# Mutating a nanobody against a Janthinobacterium DUF1993 protein

The target is a DUF1993 domain-containing protein from an unclassified Janthinobacterium.

Target sequence: MSVYAITIPCFAQMLRSLTTLLAKGEERAQALGFDAQNLLESRLAPDMHTLARQVEFTCTQAQEAVCRLTQQPLPLLETPANMPAARALIARTLELLAAADRAAIDASAQQPVAITLGGGLTFDMTGQEYAVNWATPQFYFHLVTAYNILRHNGVPLGKAEYVQHMFAYARPA

Starting nanobody: DVQLVESGGGLVQPGGSLRLSCAASESISVKDVMAWYRQGPGEQRELVAVIYAGDETDYADSVKGRFTISRDNAKNMVYLLMSNLRPEDTAVYYCNRVSRRPWGQGTQVTVSS

All structures and effects described here come from computation, not from experiment.

Mutant 1. Changing R to E at position 101 of the nanobody (numbered sequentially, like the target) is expected to hurt badly. In the starting design, our first reference, this CDR3 arginine lies against target L76 and E78, with a backbone hydrogen bond to L76. The mutant has no reliable binding pose, plausibly because glutamate brings a negative charge close to E78.

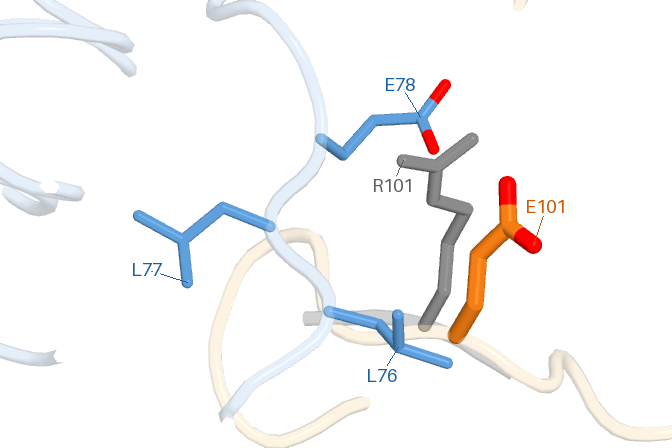
R to E at position 101, overlaid on the reference pose near target L76, L77 and E78, with the old side chain gray, the new one orange and target residues blue. Throughout, dashed lines are the polar contacts of just the one model drawn; the text follows the consensus of the predictions, so the two can differ.

Mutant 2. With V to A at position 98, predicted binding is much weaker. This CDR3 valine nestles against target A88 and L89. Alanine probably leaves too little hydrophobic surface to reach them, though the mutant cannot be placed well enough to check.

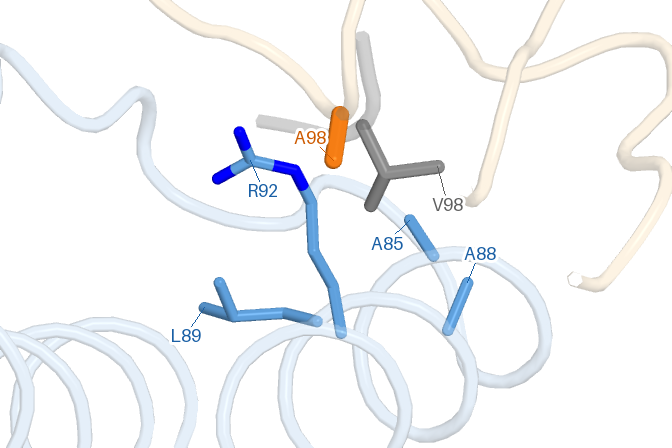
V to A at position 98, overlaid on the reference pose beside target A88 and L89.

Mutant 3. Four mutations come together: Y to T at position 52, A to V at 53, S to R at 99 and R to N at 100. The result is predicted to bind far worse. In the reference, the nanobody's Y52 covers target A88 and A91, A53 grazes E95, S99 hydrogen-bonds to E78 through the backbone, and R100 sits near the like-charged R92. No dependable pose remains, and the blame cannot be divided.

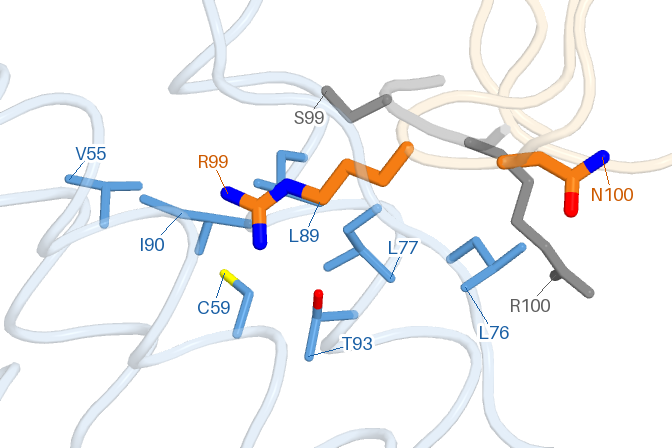
S to R at position 99 and R to N at 100, overlaid on the reference pose near target L76, L77 and L89.

Mutant 4. Combining D to A at position 58, R to K at 97, S to T at 99 and R to S at 101 is expected to hurt greatly. Alanine cannot keep D58's salt bridge to target R87, and serine offers L76 and E78 much less surface than R101 does. Either could matter, but the pose is uncertain and no mutation is isolated.

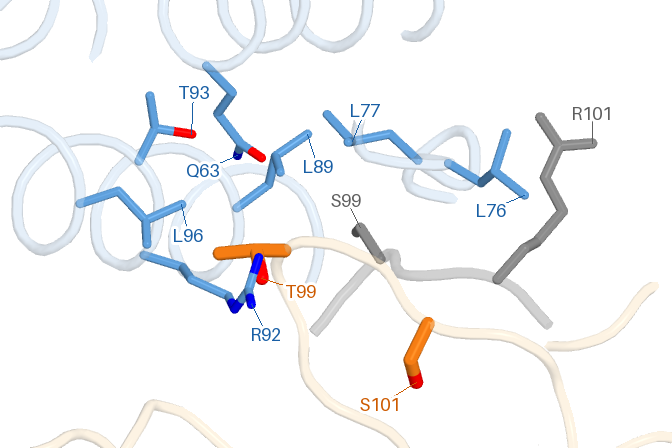
S to T at position 99 and R to S at 101, overlaid on the reference pose near target L76, L77 and L89.

Mutant 5. Y to L at position 52 makes predicted binding much weaker, leaving no convincing pose. Leucine is hydrophobic too, but its branched shape may not replace a flat CDR2 ring lying across the small side chains of target A88 and A91.

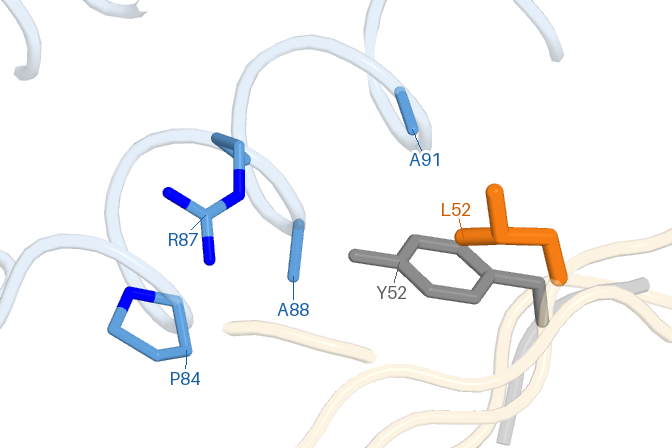
Y to L at position 52, with target R87, A88 and A91.

Mutant 6. This one has V to Y at position 50, A to N at 53, R to E at 97 and R to I at 101, and it is predicted to bind far worse. Replacing R97 removes a like-charge pairing with target R92. However, a bulky ring takes over V50's spot against A88, and R101 is gone from beside E78. Without a trustworthy pose, these effects cannot be separated.

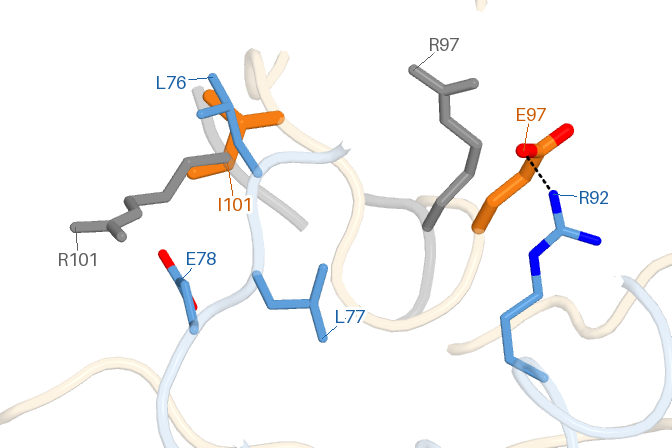
R to I at position 101 and R to E at 97, with target L76, E78 and R92.

Mutant 7. Y to F at position 52 is expected to help greatly. The ring now rests on target R87 and A91, where tyrosine rested on A88 and A91. Other contacts shift too: the nanobody's D32 and V33 reach target E95, with V33 making a backbone hydrogen bond. Meanwhile D32 loses its salt bridge to R92, V98 leaves L89, and S99 loses its bond to E78. Taken with the leucine result, this suggests the site favors an aromatic ring without a hydroxyl. This mutant becomes the reference.

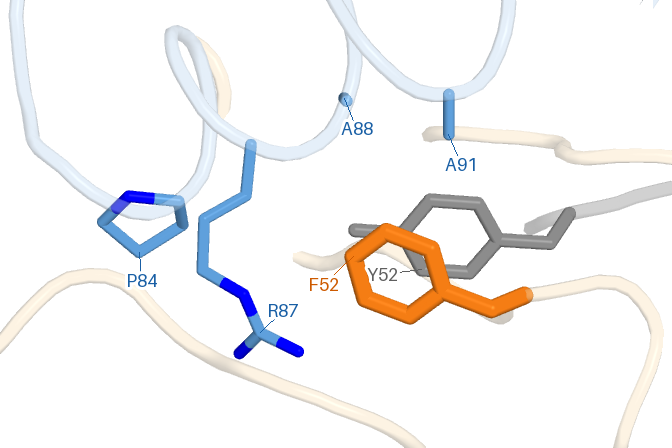
Y to F at position 52, with target R87, A88 and A91.

Mutant 8. After E to S at position 56, predicted binding is much weaker and the pose is unresolved. In the new reference, this CDR2 glutamate forms a salt bridge with target R87, which a short, neutral serine cannot supply.

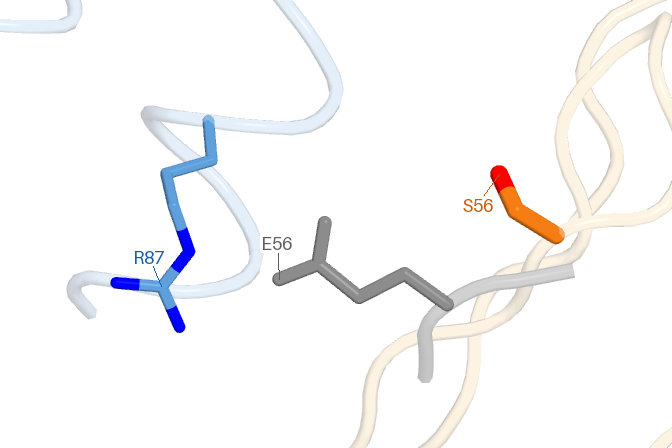
E to S at position 56, with target R87.

Mutant 9. D to P at position 58 is predicted to bind far worse. The aspartate touches target P84 and also pairs with R87, despite lying near the negative E26. Proline removes the charge and constrains the backbone, and either change might explain why no credible pose emerges.

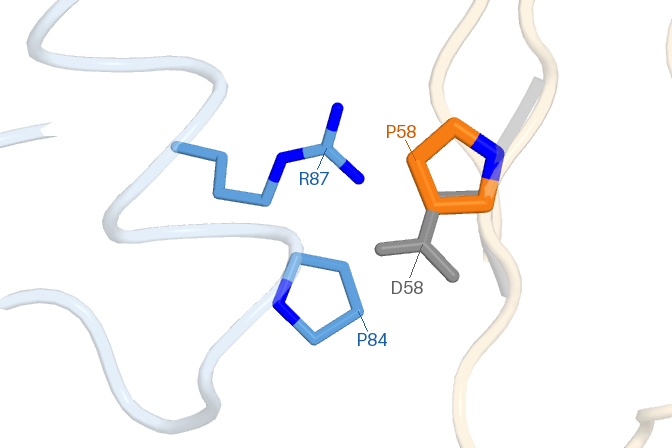
D to P at position 58, overlaid on the reference pose beside target P84 and R87.

Mutant 10. Swapping D to S at position 32 is expected to help. In the reference, this CDR1 aspartate presses against target E95, putting two negative charges together. Serine only brushes E95, so the gain probably comes from relieving repulsion. The reference now carries both F52 and S32.

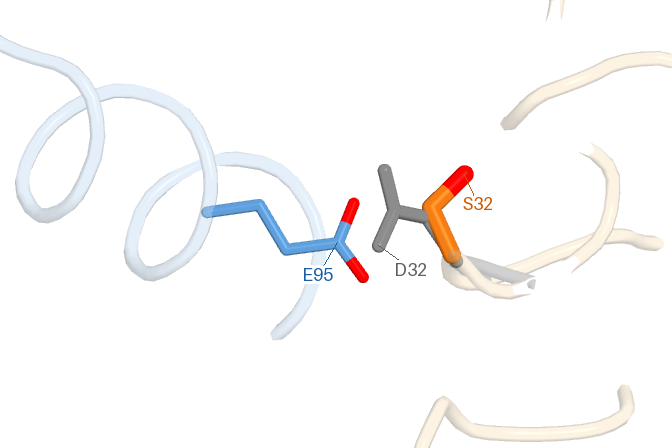
D to S at position 32, with target E95.

Mutant 11. E to D at position 56 leaves predicted binding about the same. The shorter acid still forms the salt bridge with target R87, so charge seems to matter more here than length. The reference stays as it is.

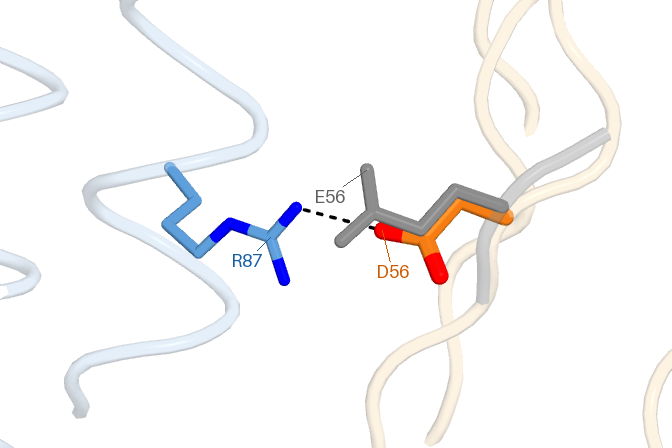
E to D at position 56, with target R87.

Mutant 12. R to Y at position 100 is expected to make little difference. The arginine now lies against target L76 and E78, whereas tyrosine finds no lasting contact. The nanobody's V98 gains a backbone hydrogen bond to R92, which may offset that loss. The mutation is not kept.

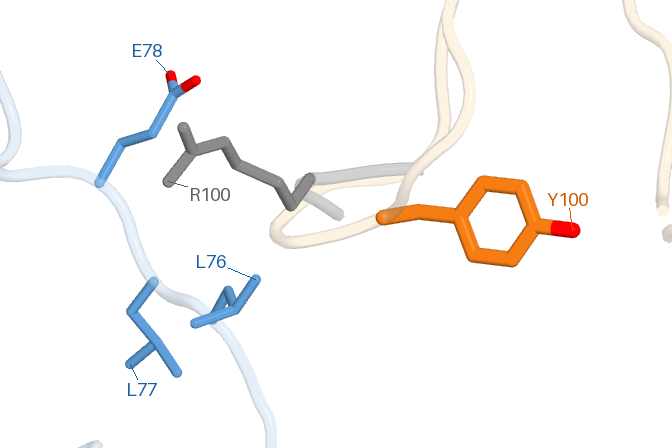
R to Y at position 100, with target L76, L77 and E78.

Mutant 13. With S to R at position 29, G to E at 54, E to D at 56 and R to E at 100, predicted binding is stronger. Positions 29 and 54 have no stable target contact before or after, and D56 keeps the bridge to R87. At position 100, arginine's contacts with L76 and E78 give way to a salt bridge between glutamate and target R92. Hydrogen bonds also appear from S32 to target E95 and from V98's backbone to R92. The new salt bridge is a plausible contributor, but no mutant tests it alone. All four mutations enter the reference.

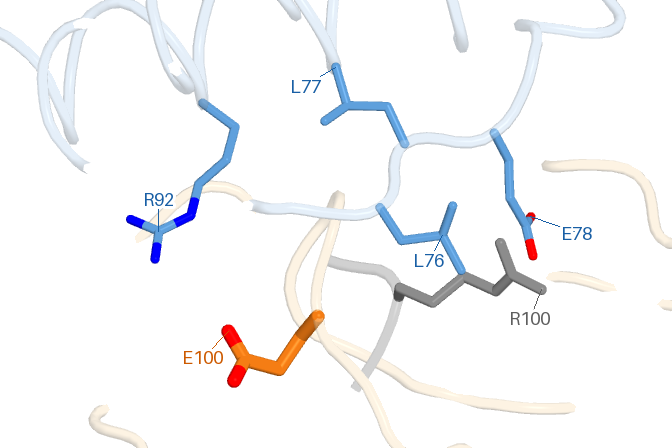
R to E at position 100, with target L76, E78 and R92.

Mutant 14. Here the mutations are F to E at position 52, D to E at 56, T to Y at 57 and Y to V at 59. Together they are expected to hurt severely, and the pose is no longer well defined. Glutamate at 56 has been tolerated before, while T57 and Y59 only skim target R87 and P84. Trading the ring on R87, A88 and A91 for a charge is the likeliest cause, though it is not isolated.

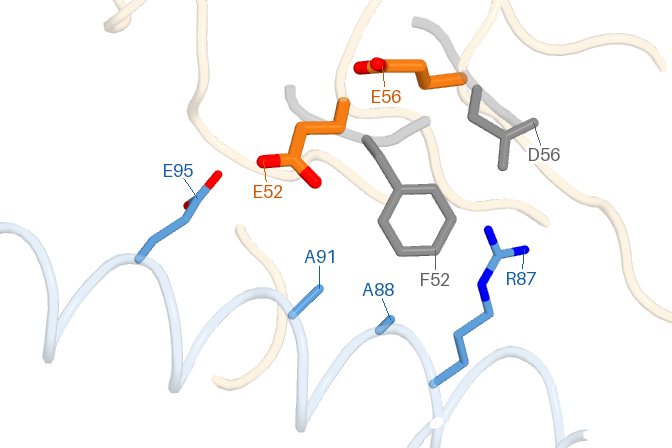
F to E at position 52 and D to E at 56, overlaid on the reference pose near target R87, A88 and A91.

Mutant 15. D to N at position 58 is predicted to bind much worse. Asparagine is nearly the same shape and still touches target P84, but the salt bridge to R87 disappears. So do D56's bridge to R87 and the hydrogen bonds from S32 to E95 and V98 to R92. The negative charge at 58 appears to steady the wider interface, which also fits the proline result.

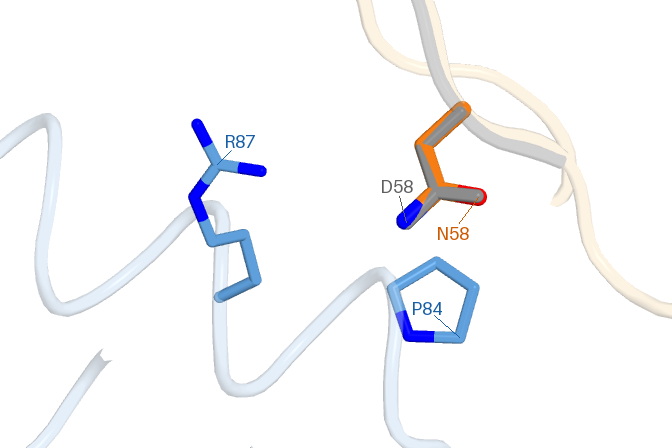
D to N at position 58, with target P84 and R87.

The best design overall is mutant 13, which is predicted to bind far better than the starting nanobody. It carries R29, S32, F52, E54, D56 and E100.

Final nanobody: DVQLVESGGGLVQPGGSLRLSCAASESIRVKSVMAWYRQGPGEQRELVAVIFAEDDTDYADSVKGRFTISRDNAKNMVYLLMSNLRPEDTAVYYCNRVSERPWGQGTQVTVSS

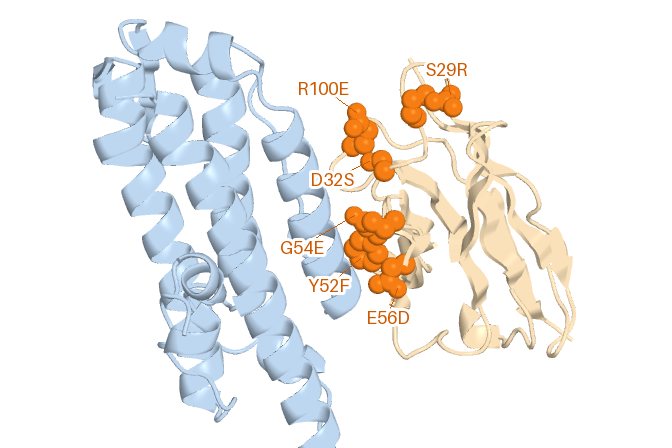
The final complex, with the target pale blue, the nanobody pale orange and side chains that differ from the start as orange spheres.

The predictions favor a binder that covers the target's helical stretch from P84 to E95 with hydrophobic groups and matches its charges. Phenylalanine at nanobody position 52 lies over R87, A88 and A91, and valine at 98 meets A88 and R92. V33, L47 and V50 add further packing. Target R87 calls for acids: aspartate at 58 and either aspartate or glutamate at 56. A small, neutral serine at 32 suits target E95, and arginine at 101 pairs with E78. Glutamate at 100 complements R92, although its benefit is seen only alongside other mutations.

The changes to avoid, according to the predictions, are removing either acid facing R87, giving up the ring at 52 or restoring its hydroxyl, shrinking V98, and putting a negative charge at 32 or 101, next to the target's own glutamates.